Target, a PKD domain-containing protein from Bacteria division WOR-3: MSIRRAWRAGVLVLLGACEMAGPLGGENHRPWSPAVSGPSAALVGERLEFSVVVFDPDGDRVRVFVAWGDGDTSDYGEFVFSGAEVIFEHSYREPGTFSISARCHDLEPKFSDWSRPRAVSVTRP

Starting minibinder, 86 residues: QDDKRYTLIVPSPEIPGLKGGTKIVPSDDPNKIRALIVSKDGKIAYIFEVDKKTLKPKLTHKFTKDGEPLDVSNDKASDQVRVRVV

The two are predicted to dock like this:
Amino acid sequence: MSIRRAWRAGVLVLLGACEMAGPLGGENHRPWSPAVSGPSAALVGERLEFSVVVFDPDGDRVRVFVAWGDGDTSDYGEFVFSGAEVIFEHSYREPGTFSISARCHDLEPKFSDWSRPRAVSVTRP
Amino acid sequence: QDDKRYTLIVPSPEIPGLKGGTKIVPSDDPNKIRALIVSKDGKIAYIFEVDKKTLKPKLTHKFTKDGEPLDVSNDKASDQVRVRVV
């Protein structure tokens, strides 16, 4: 289904299997910081789900690691392609405001910076 | 098995044009491909899922380089991106 709205051609030709092979092939850009989405408020003991999306400018697979801000961390996830949404679960045992950050790395490894901290305000029921 | 090539058309300047390139990677859905686009200033990533049969792109994620998710619910980028089989 084609869109009929006005568009101007900037045509990019992409090979589905090997789009990074070229003069810059093998270029080792670091992955971007993972994007973390999820609740900003929670109750003590509540089981929370956070969505983490990754991006590697070379199209490489990466795996994610989450710091929950309460002294706990996730295990590493499996290696996934860019644009994959990885779900992490966590519960906070004490009230407070916690900062969540995530990072990922590719197979080399090249590491992303930690994501911008995101706050979760946890209160008692 | 499927060796079809896909061409992504990004209208300039309605979407910040790519300076570094567009990538196609596998989607979790075998009936789709995933297209990765970076804004011209290198600061925003756009993730599209593209149905292999209709070639209709849908913006699924948008975020900054430092990991800030951006809202996609009213974003018009899907209307500005087209995919062709070559």

The target site combines strand residues, including Ala35, Val53 and Gly83, with loops bearing Trp32, Phe55 to Gly59, Phe81, Ser82 and Arg116. All structures are modeled, so read every effect on binding as a prediction rather than a measurement. Each variant is built on and compared with the baseline, the best design so far. Mutated residues belong to the binder, and the residues they touch belong to the target.

## Variant 1

Problem: Phe63, in strand 5, rests against target Ala35, Val53 and Phe55. What does F63M do?

Solution: The variant is predicted to bind much more tightly and becomes the baseline. The binder shifts, and Met63 keeps those partners while adding Pro34. A flexible chain probably fits here better than a rigid ring.

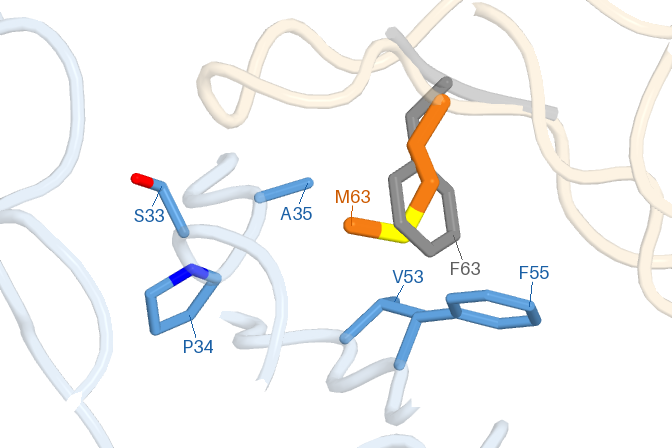
F63M near target Pro34, Ala35, Val53 and Phe55, with the old side chain gray, the new one orange and target residues blue. Here and below, any dashes link polar atoms that lie close in one sampled model; the description keeps to bonds found in a majority of the models.

## Variant 2

Problem: Pro16, in helix 1, has no lasting target contact, while Leu36, in strand 3, lies against Phe55 and Ser82. How does P16Q+L36Q fare?

Solution: Tighter binding is predicted, and both mutations are carried forward. In a shifted pose, Gln36 still meets Phe55 and hydrogen-bonds to Ser82 and the Asp56 backbone. An amide plausibly suits these polar loop groups, although Gln16, still without steady contact, could contribute indirectly.

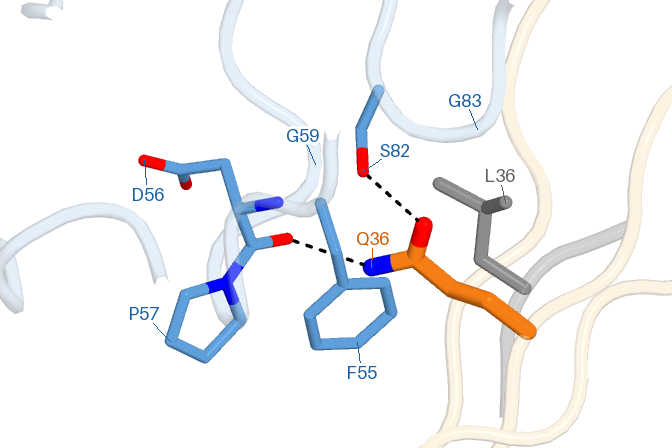
L36Q near target Phe55, Asp56 and Ser82.

## Variant 3

Problem: Ile44, in strand 4, only grazes target Trp32. What follows from I44T?

Solution: Predicted binding is about the same, so the baseline stays. Thr44 also grazes Trp32, suggesting that this position is peripheral.

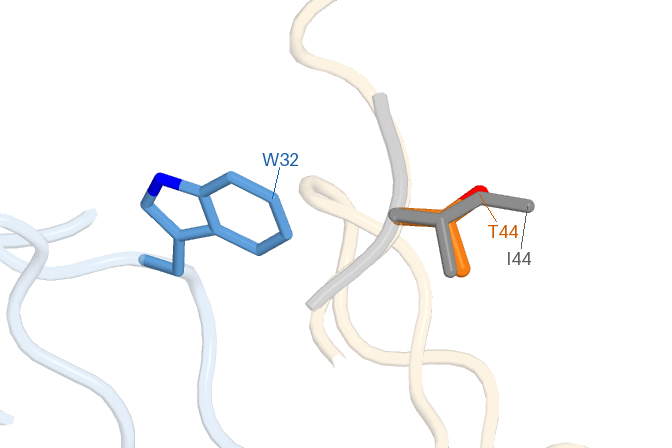
I44T beside target Trp32.

## Variant 4

Problem: Neither loop residue Lys19 nor Gly21, in strand 2, touches the target consistently. What is the effect of K19V+G21A?

Solution: This pair is predicted to bind more tightly and joins the baseline. Neither new residue makes steady contact, though binder Lys23 now reaches target Gly59. The contacts leave the gain largely unexplained.

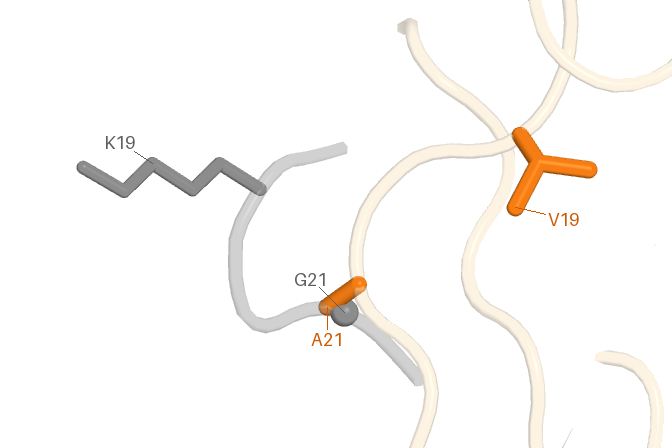
K19V+G21A, with no target residue close enough to draw.

## Variant 5

Problem: Val38, in strand 3, sits against target Trp32 and Phe55, and loop residue Glu68 forms a salt bridge with Arg116. How does V38I+E68L compare?

Solution: The prediction hardly moves, and neither mutation is kept. Ile38 additionally reaches Pro57, while Leu68 trades the salt bridge for nonpolar contact with Arg116. The effects may be small, or may cancel.

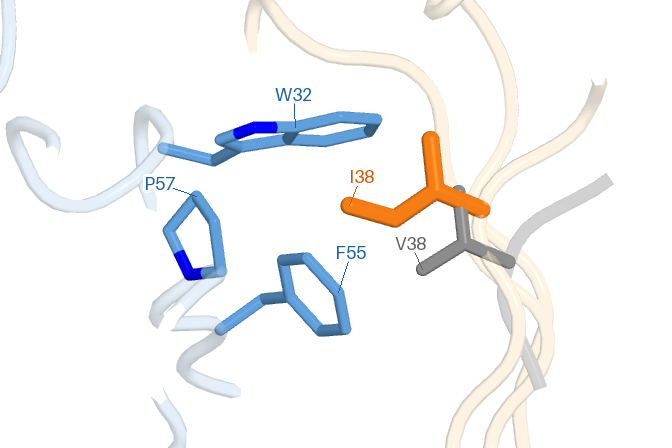
V38I near target Trp32, Phe55 and Pro57.

## Variant 6

Problem: Glu68 pairs with target Arg116. What happens with E68G alone?

Solution: Binding is predicted to be essentially unchanged, and the baseline stands. Gly68 merely brushes Ala35 and Arg116. The salt bridge appears dispensable, perhaps because water competes for these charges.

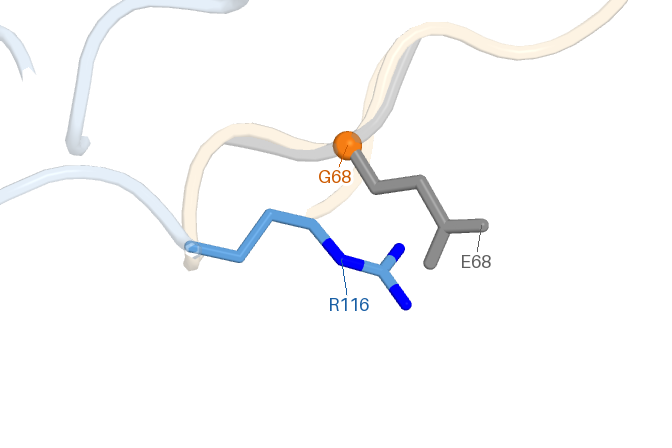
E68G beside target Arg116.

## Variant 7

Problem: Val38 contacts target Trp32 and Phe55. What does V38A change?

Solution: The variant is predicted to bind about as tightly as the baseline and is not adopted. Ala38 still reaches both rings, so a methyl group seems sufficient.

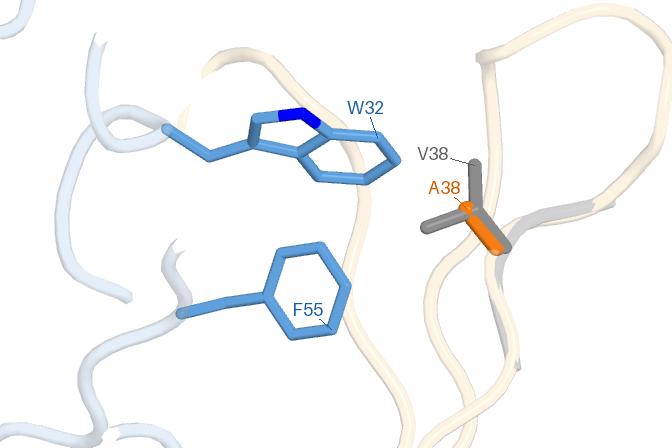
V38A near target Trp32 and Phe55.

## Variant 8

Problem: Arg34, in strand 3, hydrogen-bonds to the target backbone at Ser82 and Gly83 and lies along Gly83 and Ala84. Loop residue Asp66 makes a backbone hydrogen bond and a salt bridge with Arg116. How does R34D+D66N fare?

Solution: It is predicted to bind more weakly and is dropped. Asp34 only skims Ser82 and Gly83, and neutral Asn66 keeps just the backbone bond. Binder Gln36 also loses its bond to Asp56. Aspartate cannot donate hydrogen bonds as arginine does, but either mutation could be responsible.

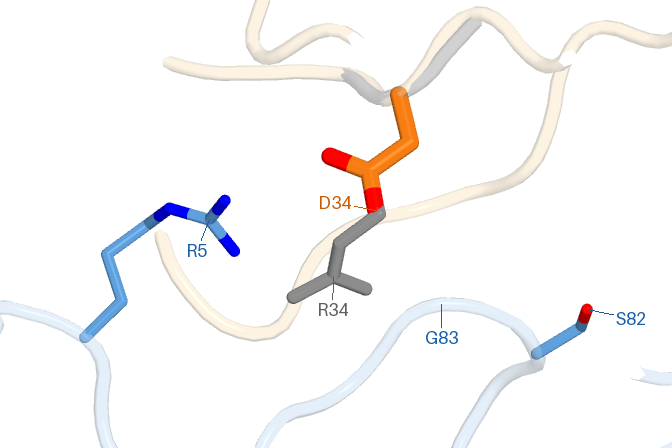
R34D near target Ser82 and Gly83.

## Variant 9

Problem: Met63 nestles against target Pro34, Ala35 and Phe55. What is the effect of M63Y?

Solution: Much weaker binding is predicted, so Met63 stays. Tyr63 loses Pro34, touches Ala35, Val53 and Phe55, and hydrogen-bonds to the Phe55 backbone. As with phenylalanine, the ring probably fits poorly, and the new bond does not compensate.

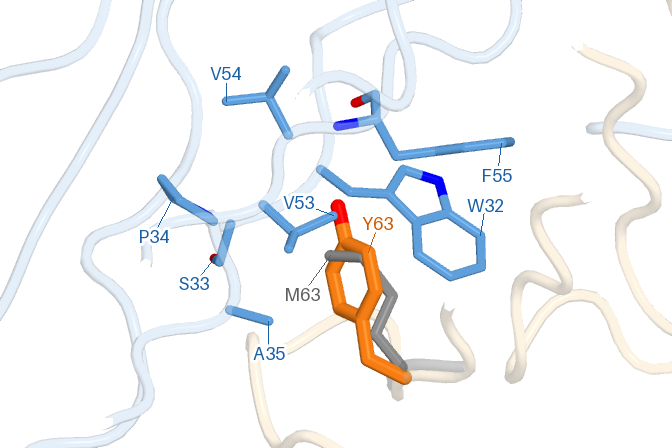
M63Y near target Pro34, Ala35, Val53 and Phe55.

## Variant 10

Problem: Arg34 bonds to the target backbone at Ser82 and Gly83, while loop residue Lys43 grazes Trp32. What follows from R34E+K43N?

Solution: The pair is predicted to bind more weakly and is set aside. Glu34 rests on Gly83 without hydrogen bonds, and binder Gln36 again loses its bond to Asp56. Since Asn43 grazes Trp32 as before, losing arginine is the likelier cause.

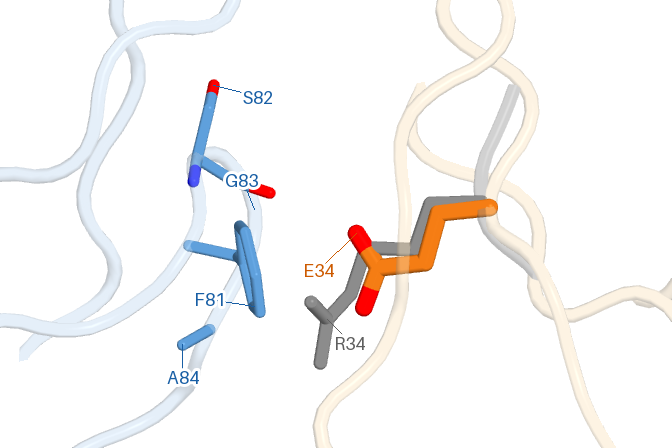
R34E near target Ser82, Gly83 and Ala84.

## Variant 11

Problem: Thr64, in strand 5, lightly touches target Trp32 and Ser33, and Glu68 pairs with Arg116. How does T64D+E68M compare?

Solution: No real change in binding is predicted, and the baseline remains. Asp64 brushes Trp32, and Met68 brushes Ala35 and Arg116. Again the salt bridge seems optional.

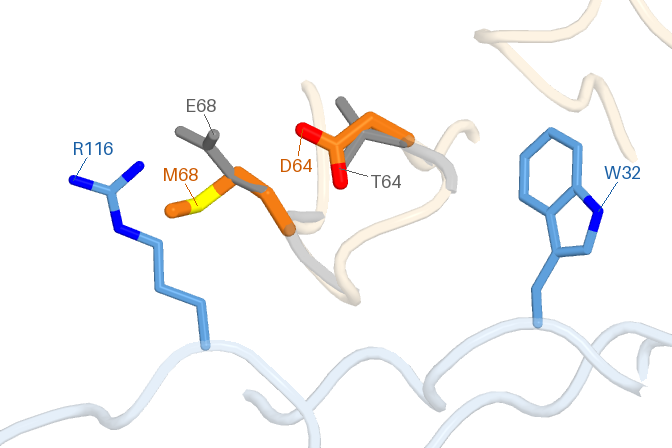
T64D+E68M near target Trp32 and Arg116.

## Variant 12

Problem: In the binder's loops, Pro26 rests on target Phe81, and Gly67 skims Ser33 to Val36 and Ser115. What does P26V+G67N do?

Solution: This variant is predicted to bind far more weakly and is discarded. The model finds no reliable placement for the binder, so no contacts can be read. A side chain at 67 may crowd the target or distort the loop, though losing Pro26 could also matter.

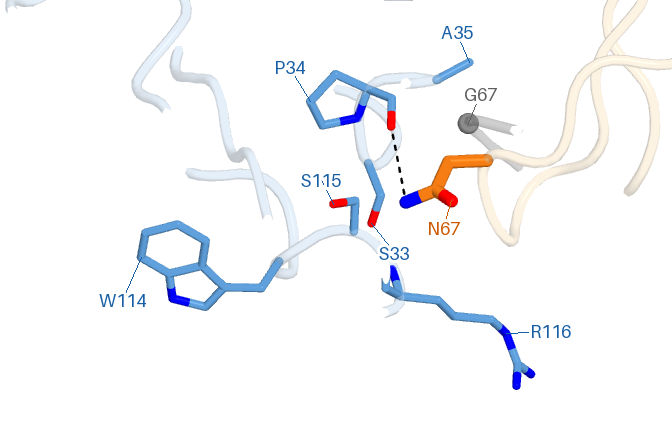
G67N near target Ser33, Pro34, Ala35 and Ser115.

## Variant 13

Problem: Asp66 engages target Arg116 through both backbone and charge, and Gly67 lies near Ser33 to Val36. What happens with D66Q+G67Y?

Solution: Far weaker binding is predicted, leaving the baseline in place. The position of the binder is again uncertain. Tyrosine may be too bulky for this close approach, but glutamine also removes the charge at 66.

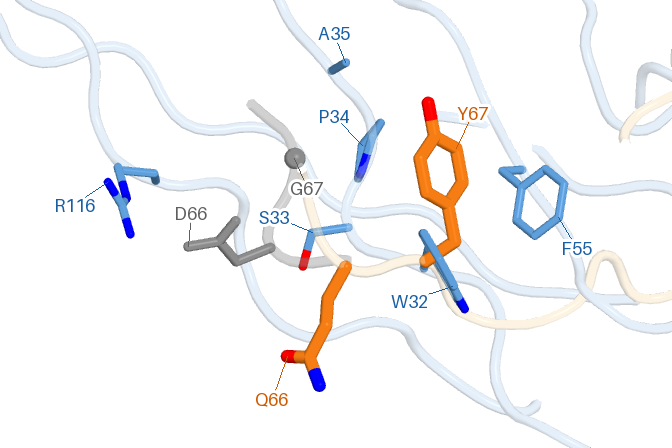
D66Q+G67Y laid onto the baseline pose, near target Ser33, Pro34, Ala35 and Arg116.

## Variant 14

Problem: Arg34 bonds to target Ser82 and Gly83, while Gln36 touches Phe55 and bonds to Asp56 and Ser82. How does R34E+Q36L fare?

Solution: It is predicted to bind much more weakly and is not kept. The binder shifts, Glu34 scarcely reaches the target, and Leu36 meets Phe55 and Ser82 without hydrogen bonds. The drop exceeds that of variant 10, which shares R34E, suggesting that the Gln36 amide matters.

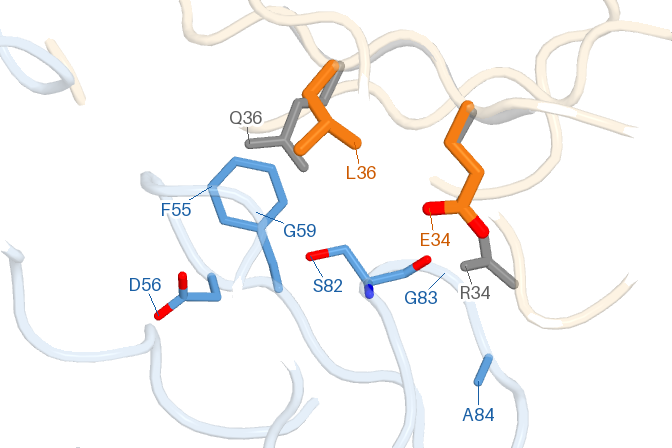
R34E+Q36L near target Phe55, Asp56, Ser82 and Gly83.

## Variant 15

Problem: Gln36 bonds to target Asp56 and Ser82, and Ile47, in strand 4, contacts Phe55 and Gly83. What is the effect of Q36M+I47F?

Solution: The pair is predicted to bind far more weakly, so the baseline holds. Met36 touches Phe55 and Ser82 without hydrogen bonding, while Phe47 additionally reaches Val53 and Ser82. The pose shifts, and binder Met63 loses Pro34. Lost polar bonds, added bulk or both may be the cause.

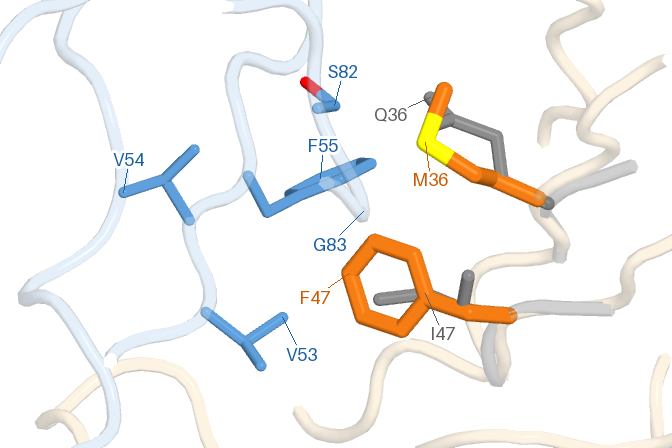
Q36M+I47F near target Val53, Phe55, Ser82 and Gly83.

## Variant 16

Problem: Gln36 links target Asp56 and Ser82, and Gly67 skims the stretch from Ser33 to Val36. How does Q36F+G67N compare?

Solution: Predicted binding is much weaker, and neither mutation is retained. Phe36 lies against Phe55, Pro57 and Gly59, and Asn67 against Ser33. In the shifted pose, binder Met63 loses Pro34 and Ala35, and binder Lys65 loses its backbone bond to Ser33. Either larger residue might displace strand 5 and the following loop.

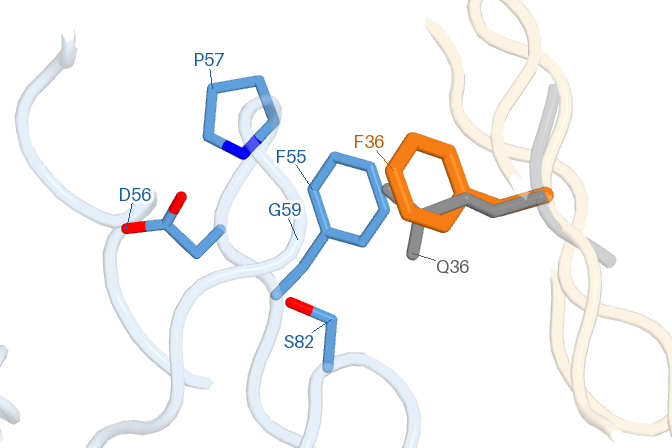
Q36F near target Phe55, Pro57 and Gly59.

## Variant 17

Problem: Lys43 grazes target Trp32, and Met63 contacts Pro34, Ala35 and Phe55. What follows from K43R+M63A?

Solution: The variant is predicted to bind about as tightly, and the baseline is unchanged. Arg43 still grazes Trp32, while Ala63 only brushes Trp32 and Ala35. Unless Arg43 masks a loss, avoiding a ring at 63 matters more than methionine's own contacts.

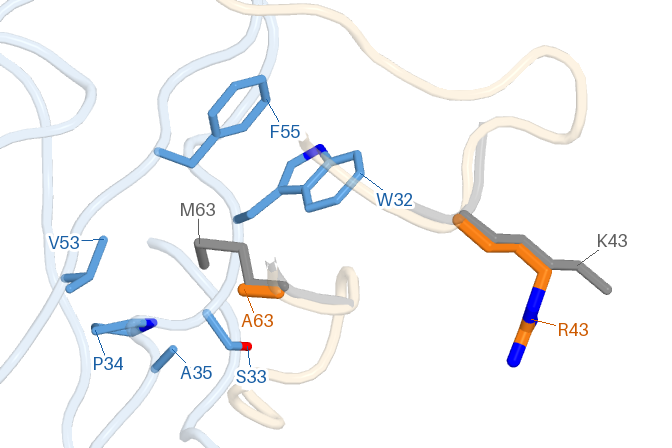
K43R+M63A near target Trp32, Pro34, Ala35 and Phe55.

## The resulting design

The best design is variant 4, carrying P16Q+K19V+G21A+L36Q+F63M. It is predicted to bind much more tightly than the start, with a confidently modeled interface.

Final sequence: QDDKRYTLIVPSPEIQGLVGATKIVPSDDPNKIRAQIVSKDGKIAYIFEVDKKTLKPKLTHKMTKDGEPLDVSNDKASDQVRVRVV

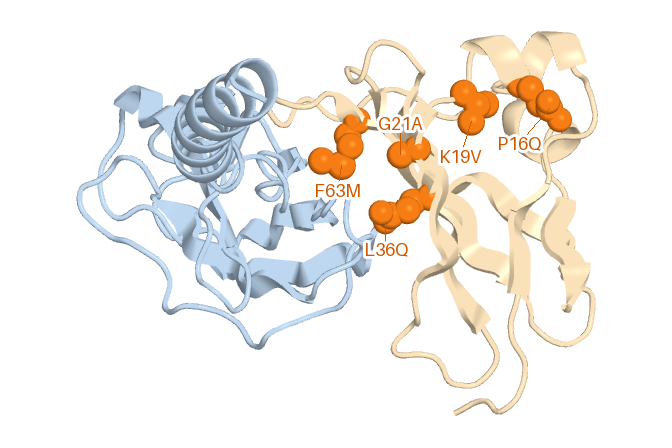
The final complex, with the target pale blue, the binder pale orange and side chains that differ from the start as orange spheres.

## What this target wants

The predictions favor a nonpolar center, with binder Val38, Ala45, Ile47 and Met63 around target Phe55. Position 38 tolerates alanine through isoleucine. Position 63 suits methionine and apparently accepts alanine, but disfavors phenylalanine and tyrosine.

Beside this center, they favor hydrogen-bond donors: binder Arg34 for the target backbone at Ser82 and Gly83, and binder Gln36 for Asp56 and Ser82. They also favor keeping Gly67 in the binder loop whose Lys65 and Asp66 backbones bond to target Ser33 and Arg116. Acidic residues at 34, hydrophobic ones at 36 and side chains at 67 look best avoided, although all were tested only alongside other mutations. Binder positions 43, 44, 64 and 68 appear permissive.